Editing a nanobody against a bacterial sulfurtransferase

The target is a sulfurtransferase from Pseudomonadota, possibly a single domain of it: MTGCAKNEGWFQPLVPVPGVTPVGEAEMLHALNDPDAMVVDMRSMPEFLAATIPTAVNIPFTEVALRMNDLGCDKAADGKWNCTKAKKLYAFCNGPVCPQSPIAIRAITRDGFPANKIFYYRGGMLDWMALGLTTQPGEF

The starting nanobody, numbered sequentially along its chain, is: QVQLQESGGGLVQAGGSLRLSCAASGNEFLFNPMGWYRQAPGKEREFVAAIYRSGITNYADSVKGRFTISRDNAKNTVYLQMNSLKPEDTAVYYCASRGGKYWGQGTQVTVSS

Predicted structure:
Amino acid sequence: MTGCAKNEGWFQPLVPVPGVTPVGEAEMLHALNDPDAMVVDMRSMPEFLAATIPTAVNIPFTEVALRMNDLGCDKAADGKWNCTKAKKLYAFCNGPVCPQSPIAIRAITRDGFPANKIFYYRGGMLDWMALGLTTQPGEF
Amino acid sequence: QVQLQESGGGLVQAGGSLRLSCAASGNEFLFNPMGWYRQAPGKEREFVAAIYRSGITNYADSVKGRFTISRDNAKNTVYLQMNSLKPEDTAVYYCASRGGKYWGQGTQVTVSS
């Protein structure tokens, strides 16, 4: 799990959970201007602050399942998450061998985030930068 | 279209307090974190404070303990309570959202010695 920033680990599946949509850079570019999209950098805060995808906010993968209200979910009286109002989640980390966003995706879907609202950018920062696409310092 | 409008700036003596407000159009806006930034003449814009939907906050070291960011979801408004103001806090204060995609027009804060 600590190998994501250095791309240590195994190639992650294209679809971490049934119903999740894998996306490439073209879909990510459209998400930047989609008012129904939330782009989330699931890497560490120092990595995010150094460079991220425009419009991205940072929720590190270890925190995402604990912070589902930051994804637009509300905790019901019975303790379960209601995510019906949540925006489309565009989730990424460093690249295809980075387990961070797949781990978070599996955790939040188990806890009630709808898989069909999740868009997994498996190529991550490595793909974005290799294509020469604009990055920015992390801003909130 | 998201619109951000700051208010509450003004002239205040050192040691005084001001409360800035940032009203946002549209409820979707409050799903993303909201932030305050400031820019003094001849300087680069700098981060001041941010708040997530959950209420989790981040502060620049230069304002920790003196400034408090908060939110009122019913009013789609984010506040910056600025206490113990110093002349070096003089700047135009900007509200921002969606990772810096949307910015307000700014409100002037001037702290006299």

Every structure and effect described here comes from computational prediction rather than measurement.

Q: What does p.Gly100Tyr, in the binder's CDR3, do to the starting design?

A: Predicted binding is greatly reduced. Gly100 only grazes target Glu139 and Phe140, and tyrosine finds no lasting contact. Binder Arg98 also loses its hydrogen bonds to the backbone of target Ala31, Asp34 and Ala37, suggesting that the large ring disturbs the loop. The starting design remains the current lead.

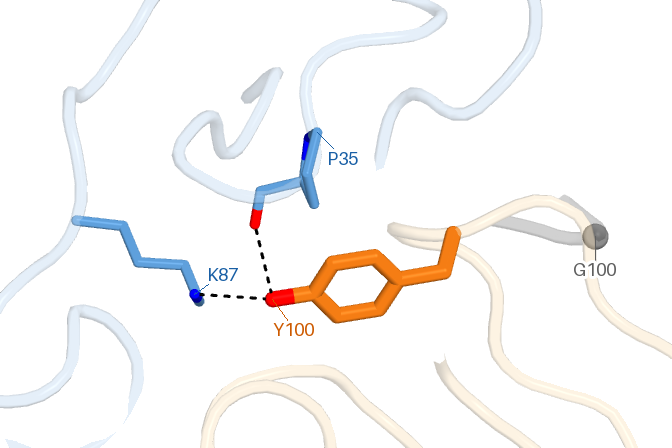
The p.Gly100Tyr site near target Pro35 and Lys87, with the old binder laid onto the new pose, the old side chain gray, the new one orange and target residues blue. These views use one predicted model apiece and draw its polar contacts as dashes; a bond that most other predictions lack is treated as absent in the text.

Q: How does the neighbouring CDR3 edit p.Gly99Leu fare?

A: It is predicted to be strongly deleterious and is dropped. Gly99 hydrogen bonds through its backbone to target Gln136, whereas the leucine variant cannot be placed reliably on the target. The loop may need glycine's small size or its unusual backbone freedom.

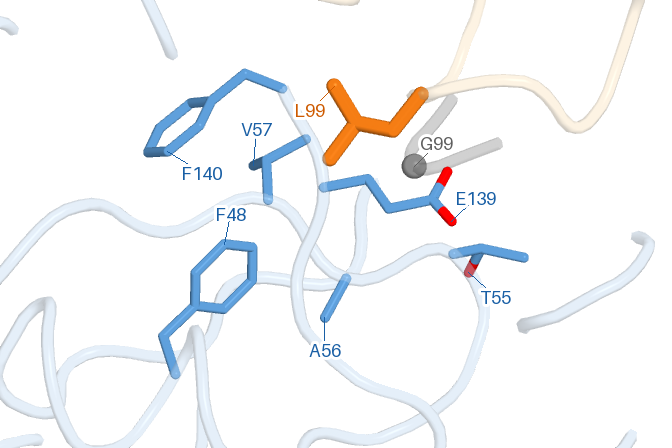
The p.Gly99Leu site with target Phe48, Thr55, Ala56, Val57, Glu139 and Phe140.

Q: What follows from p.Pro33Glu in CDR1?

A: The predicted effect is strongly negative, so proline stays. Pro33 rests against target Val57, and with glutamate the model settles on no convincing complex. A charged group is probably a poor partner for this nonpolar surface.

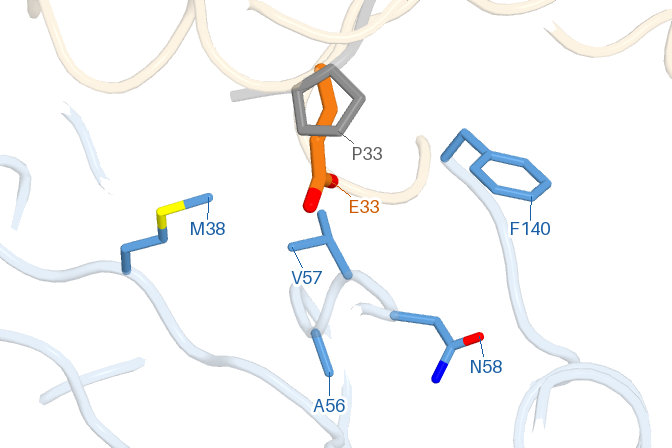
The p.Pro33Glu variant laid onto the earlier pose, with target Met38, Ala56, Val57, Asn58 and Phe140.

Q: What happens with p.Lys101Arg in CDR3?

A: The variant is expected to be a weaker binder and is set aside. Lys101 hydrogen bonds to target Asn33 and the backbone of Leu32, and lies against Thr55. Arginine retains only the Asn33 bond, although binder Asn58 gains contact with target Met45. The charge is the same, so lysine's slimmer tip probably fits better.

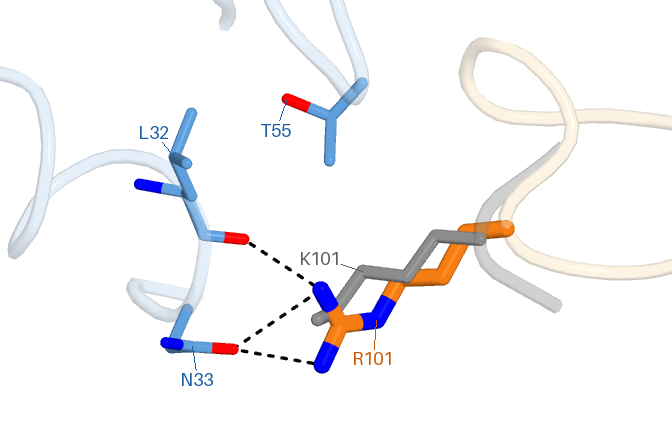
The p.Lys101Arg site with target Leu32, Asn33 and Thr55.

Q: What is the effect of p.Tyr52Glu in CDR2?

A: It is expected to reduce affinity sharply and is not kept. Tyr52 hydrogen bonds to the backbone of target Asn58 and lies against Asp70 and Phe140. The variant has no dependable binding geometry, plausibly because glutamate removes the ring and brings negative charge near Asp70.

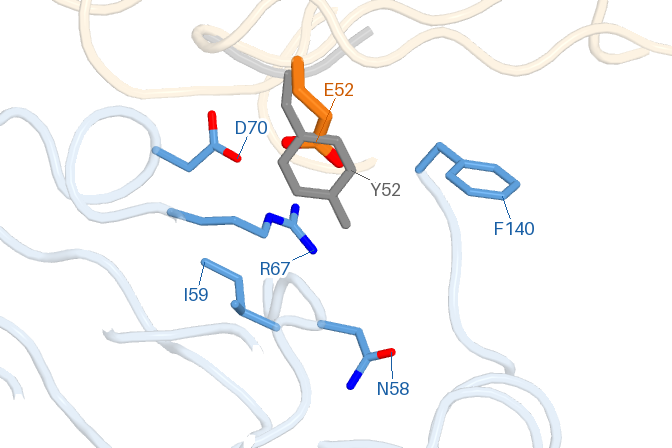
The p.Tyr52Glu site with target Asn58, Ile59, Arg67, Asp70 and Phe140.

Q: How does the binder respond to p.Gly35Ala in CDR1?

A: Predicted binding is improved, and this variant becomes the current lead. Gly35 has no steady partner, while alanine's methyl group just reaches target Phe140. Framework Arg45 of the binder also gains a salt bridge with target Glu139. The methyl may fill a small gap and help seat the target's C-terminal end.

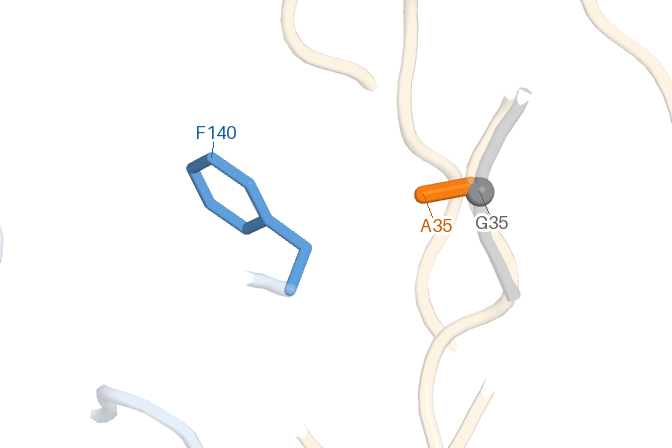
The p.Gly35Ala site with target Phe140.

Q: What does p.Glu28Ser in CDR1 do to the current lead?

A: The edit is predicted to be roughly neutral and is not carried forward. Glu28 forms a salt bridge with target Lys87, and serine makes no persistent contact. The bridge apparently contributes little, as is common for ion pairs exposed to water.

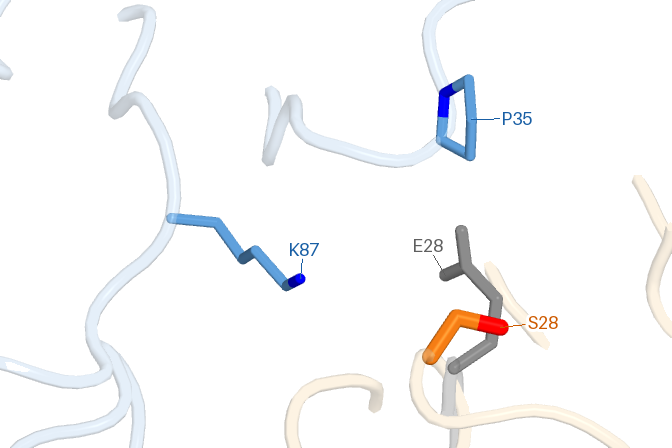
The p.Glu28Ser site with target Pro35 and Lys87.

Q: How does p.Ser54His in CDR2 turn out?

A: Predicted binding is greatly reduced, and serine is retained. Ser54 hydrogen bonds to target Asp70 through both its backbone and its hydroxyl. With histidine, no trustworthy complex emerges. The ring is probably too large for this close pairing.

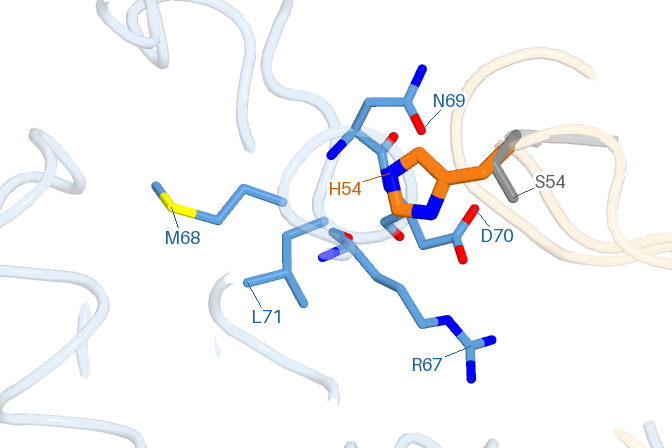
The p.Ser54His variant laid onto the earlier pose, with target Arg67, Met68, Asn69, Asp70 and Leu71.

Q: What comes of p.Asn58Leu in CDR2?

A: This edit is expected to enhance affinity, and it joins Ala35 in the current lead. The binder's Asn58 touches target Phe140, whereas leucine packs against both Phe140 and Met45. A nonpolar side chain likely suits these two hydrophobic residues better than an amide does.

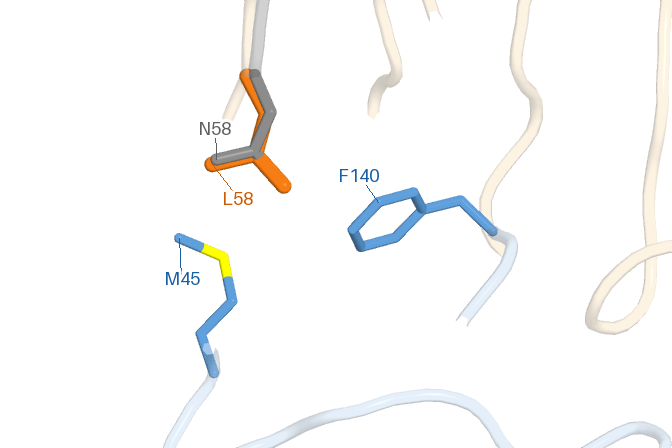
The p.Asn58Leu site with target Met45 and Phe140.

Q: What about p.Ser54Asn, back at CDR2 position 54?

A: The predicted effect is strongly negative, leaving the current lead in place. Serine's two hydrogen bonds to target Asp70 give way to an uncertain binding arrangement. Asparagine can also donate hydrogen bonds, so polarity alone seems insufficient without serine's short reach.

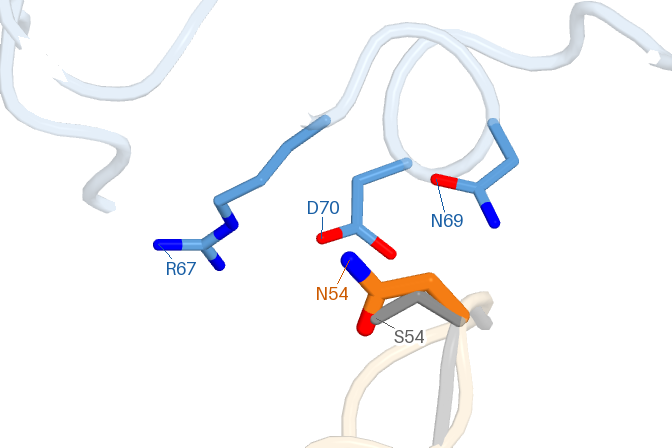
The p.Ser54Asn variant laid onto the earlier pose, with target Arg67, Asn69 and Asp70.

Q: What does p.Leu58Ala do in CDR2?

A: It is predicted to be deleterious and is discarded. Alanine loses leucine's contact with target Met45 and only brushes Phe140. Binder Ala35 and Tyr37 also lose their interactions with Phe140, and binder Arg53 loses its backbone bond to target Asp70. Leucine's bulk appears to support the surrounding interface.

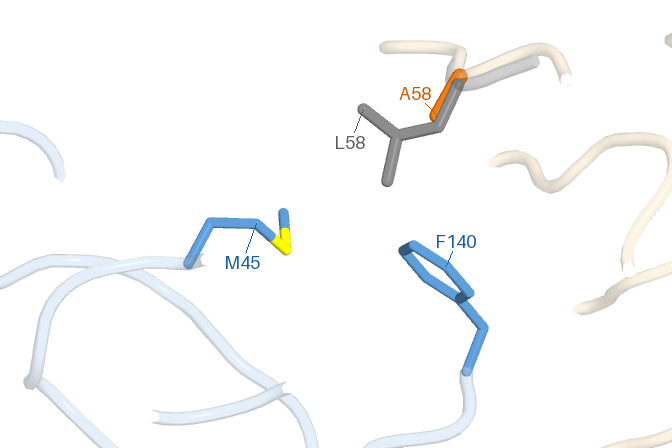
The p.Leu58Ala site with target Met45 and Phe140.

Q: And p.Leu58Arg at the same position?

A: The variant is expected to be a weaker binder, so leucine stays. Arginine still lies against target Met45 and Phe140, but puts positive charge near target Arg67, and binder Ala35 loses contact with Phe140. Taken with the asparagine and alanine results, this suggests that the position needs both bulk and a nonpolar character.

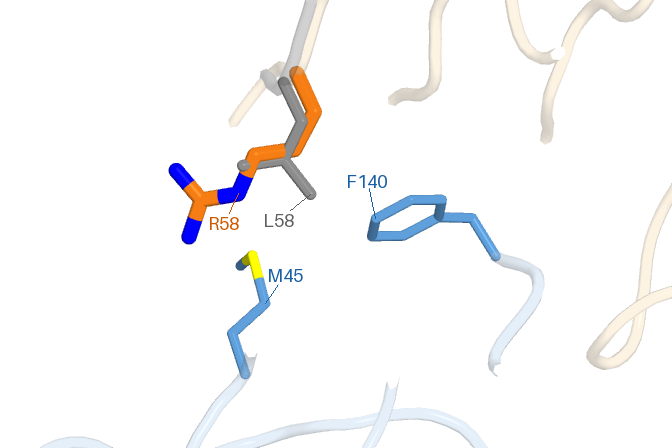
The p.Leu58Arg site with target Met45 and Phe140.

Q: How does p.Pro33Ala in CDR1 compare with the current lead?

A: Predicted binding is reduced, though less severely than in the glutamate trial, and the edit is dropped. Alanine gives up proline's packing on target Val57 and merely skims Phe140. Since even an uncharged replacement falls short, proline's shape or rigidity probably matters.

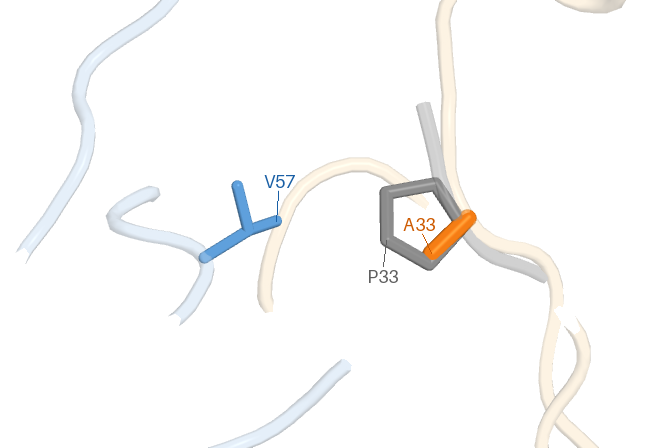
The p.Pro33Ala site with target Val57.

Q: What results from p.Ser54Trp in CDR2?

A: It is expected to reduce affinity greatly and is not adopted. The binder docks differently, with tryptophan against target Ala37, Met38 and Lys87 in place of serine's bonds to Asp70. As with histidine and asparagine, the original site seems unable to accommodate the larger side chain.

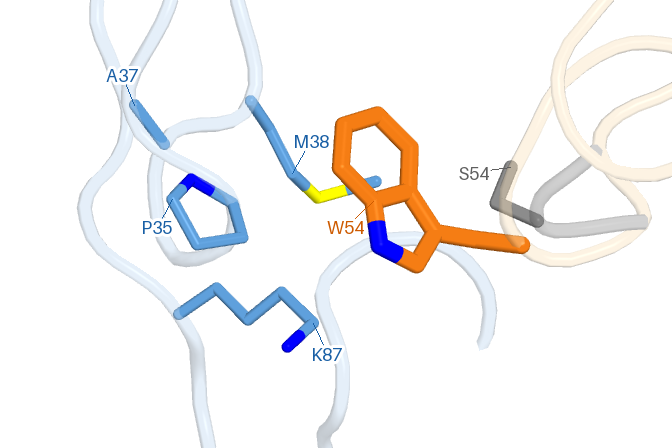
The p.Ser54Trp site with the old binder laid onto the new pose, showing target Pro35, Ala37, Met38 and Lys87.

Q: What does the adjacent CDR2 edit p.Arg53Trp do?

A: It is predicted to be beneficial and enters the current lead alongside Ala35 and Leu58. Arg53 hydrogen bonds to the backbone of target Asn69 and Cys73, packs against Gly72 and forms a salt bridge with Asp74. Tryptophan loses all of these and keeps only the bond from its own backbone to target Asp70. Binder Ala35 also loses contact with target Phe140.

In CDR1, however, Asn27 and Leu30 gain backbone hydrogen bonds to target Lys87, and Glu28 now lies against target Pro35. Tryptophan's own contacts do not explain the gain, which may come from this better seating of CDR1.

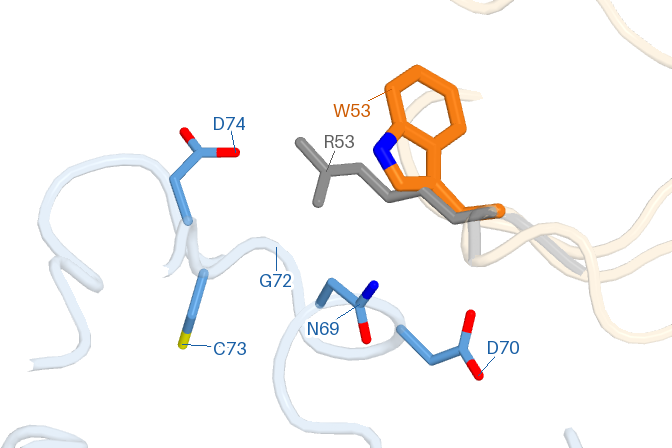
The p.Arg53Trp site with target Asn69, Asp70, Gly72, Cys73 and Asp74.

Q: What is the effect of p.Arg98Lys in CDR3?

A: Predicted binding is essentially unchanged, and arginine is kept. In the current lead, Arg98 only lightly touches the target around Ala31 to Ala37, Thr55 and Phe140. Lysine packs against Thr55 but sits near the like charge of target Lys87. Binder Ala35 regains contact with target Phe140, while binder Gly99 and Gly100 lose their backbone bonds to it. These gains and losses may cancel.

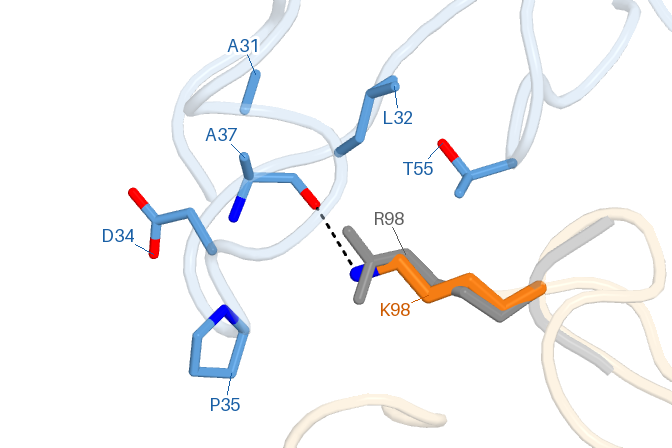
The p.Arg98Lys site with target Ala31, Leu32, Asp34, Pro35, Ala37 and Thr55.

The best design overall carries p.Gly35Ala/p.Arg53Trp/p.Asn58Leu. It has a confidently modelled interface and is expected to be a much stronger binder than the starting nanobody.

Its sequence is: QVQLQESGGGLVQAGGSLRLSCAASGNEFLFNPMAWYRQAPGKEREFVAAIYWSGITLYADSVKGRFTISRDNAKNTVYLQMNSLKPEDTAVYYCASRGGKYWGQGTQVTVSS

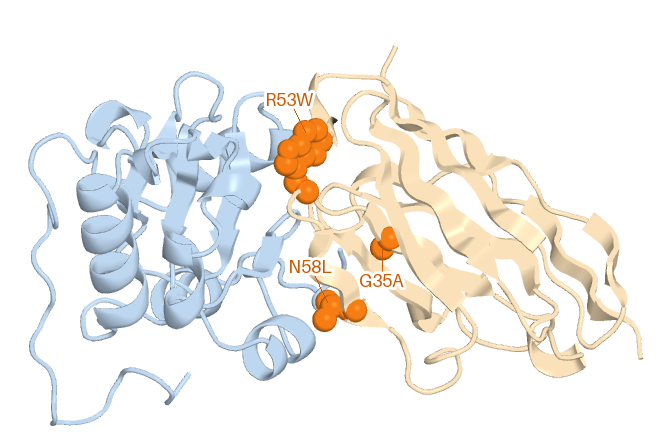
The final complex, with the target pale blue, the binder pale orange and the side chains that differ from the start as orange spheres.

The predictions favor a binder that surrounds the target's terminal Phe140. Binder Phe47, Ala50, Tyr52 and Leu58 pack against it, while Gly99 and Gly100 bond to its backbone. Position 58 does best with a sizeable nonpolar side chain that also reaches target Met45, and position 35 with alanine over glycine. Around this core, the predictions favor binder Pro33 against target Val57, aromatic Tyr52 and small Ser54 at target Asp70, and Lys101 at target Leu32, Asn33 and Thr55. Tryptophan is preferred to arginine at binder position 53, perhaps because it lets the CDR1 backbone engage target Lys87, and the starting salt bridges from positions 28 and 53 appear dispensable.

The predictions argue against enlarging binder Ser54, putting bulky side chains on Gly99 or Gly100, placing negative charge at 33 or 52, shrinking Pro33 or Leu58, and using arginine at 58 or 101.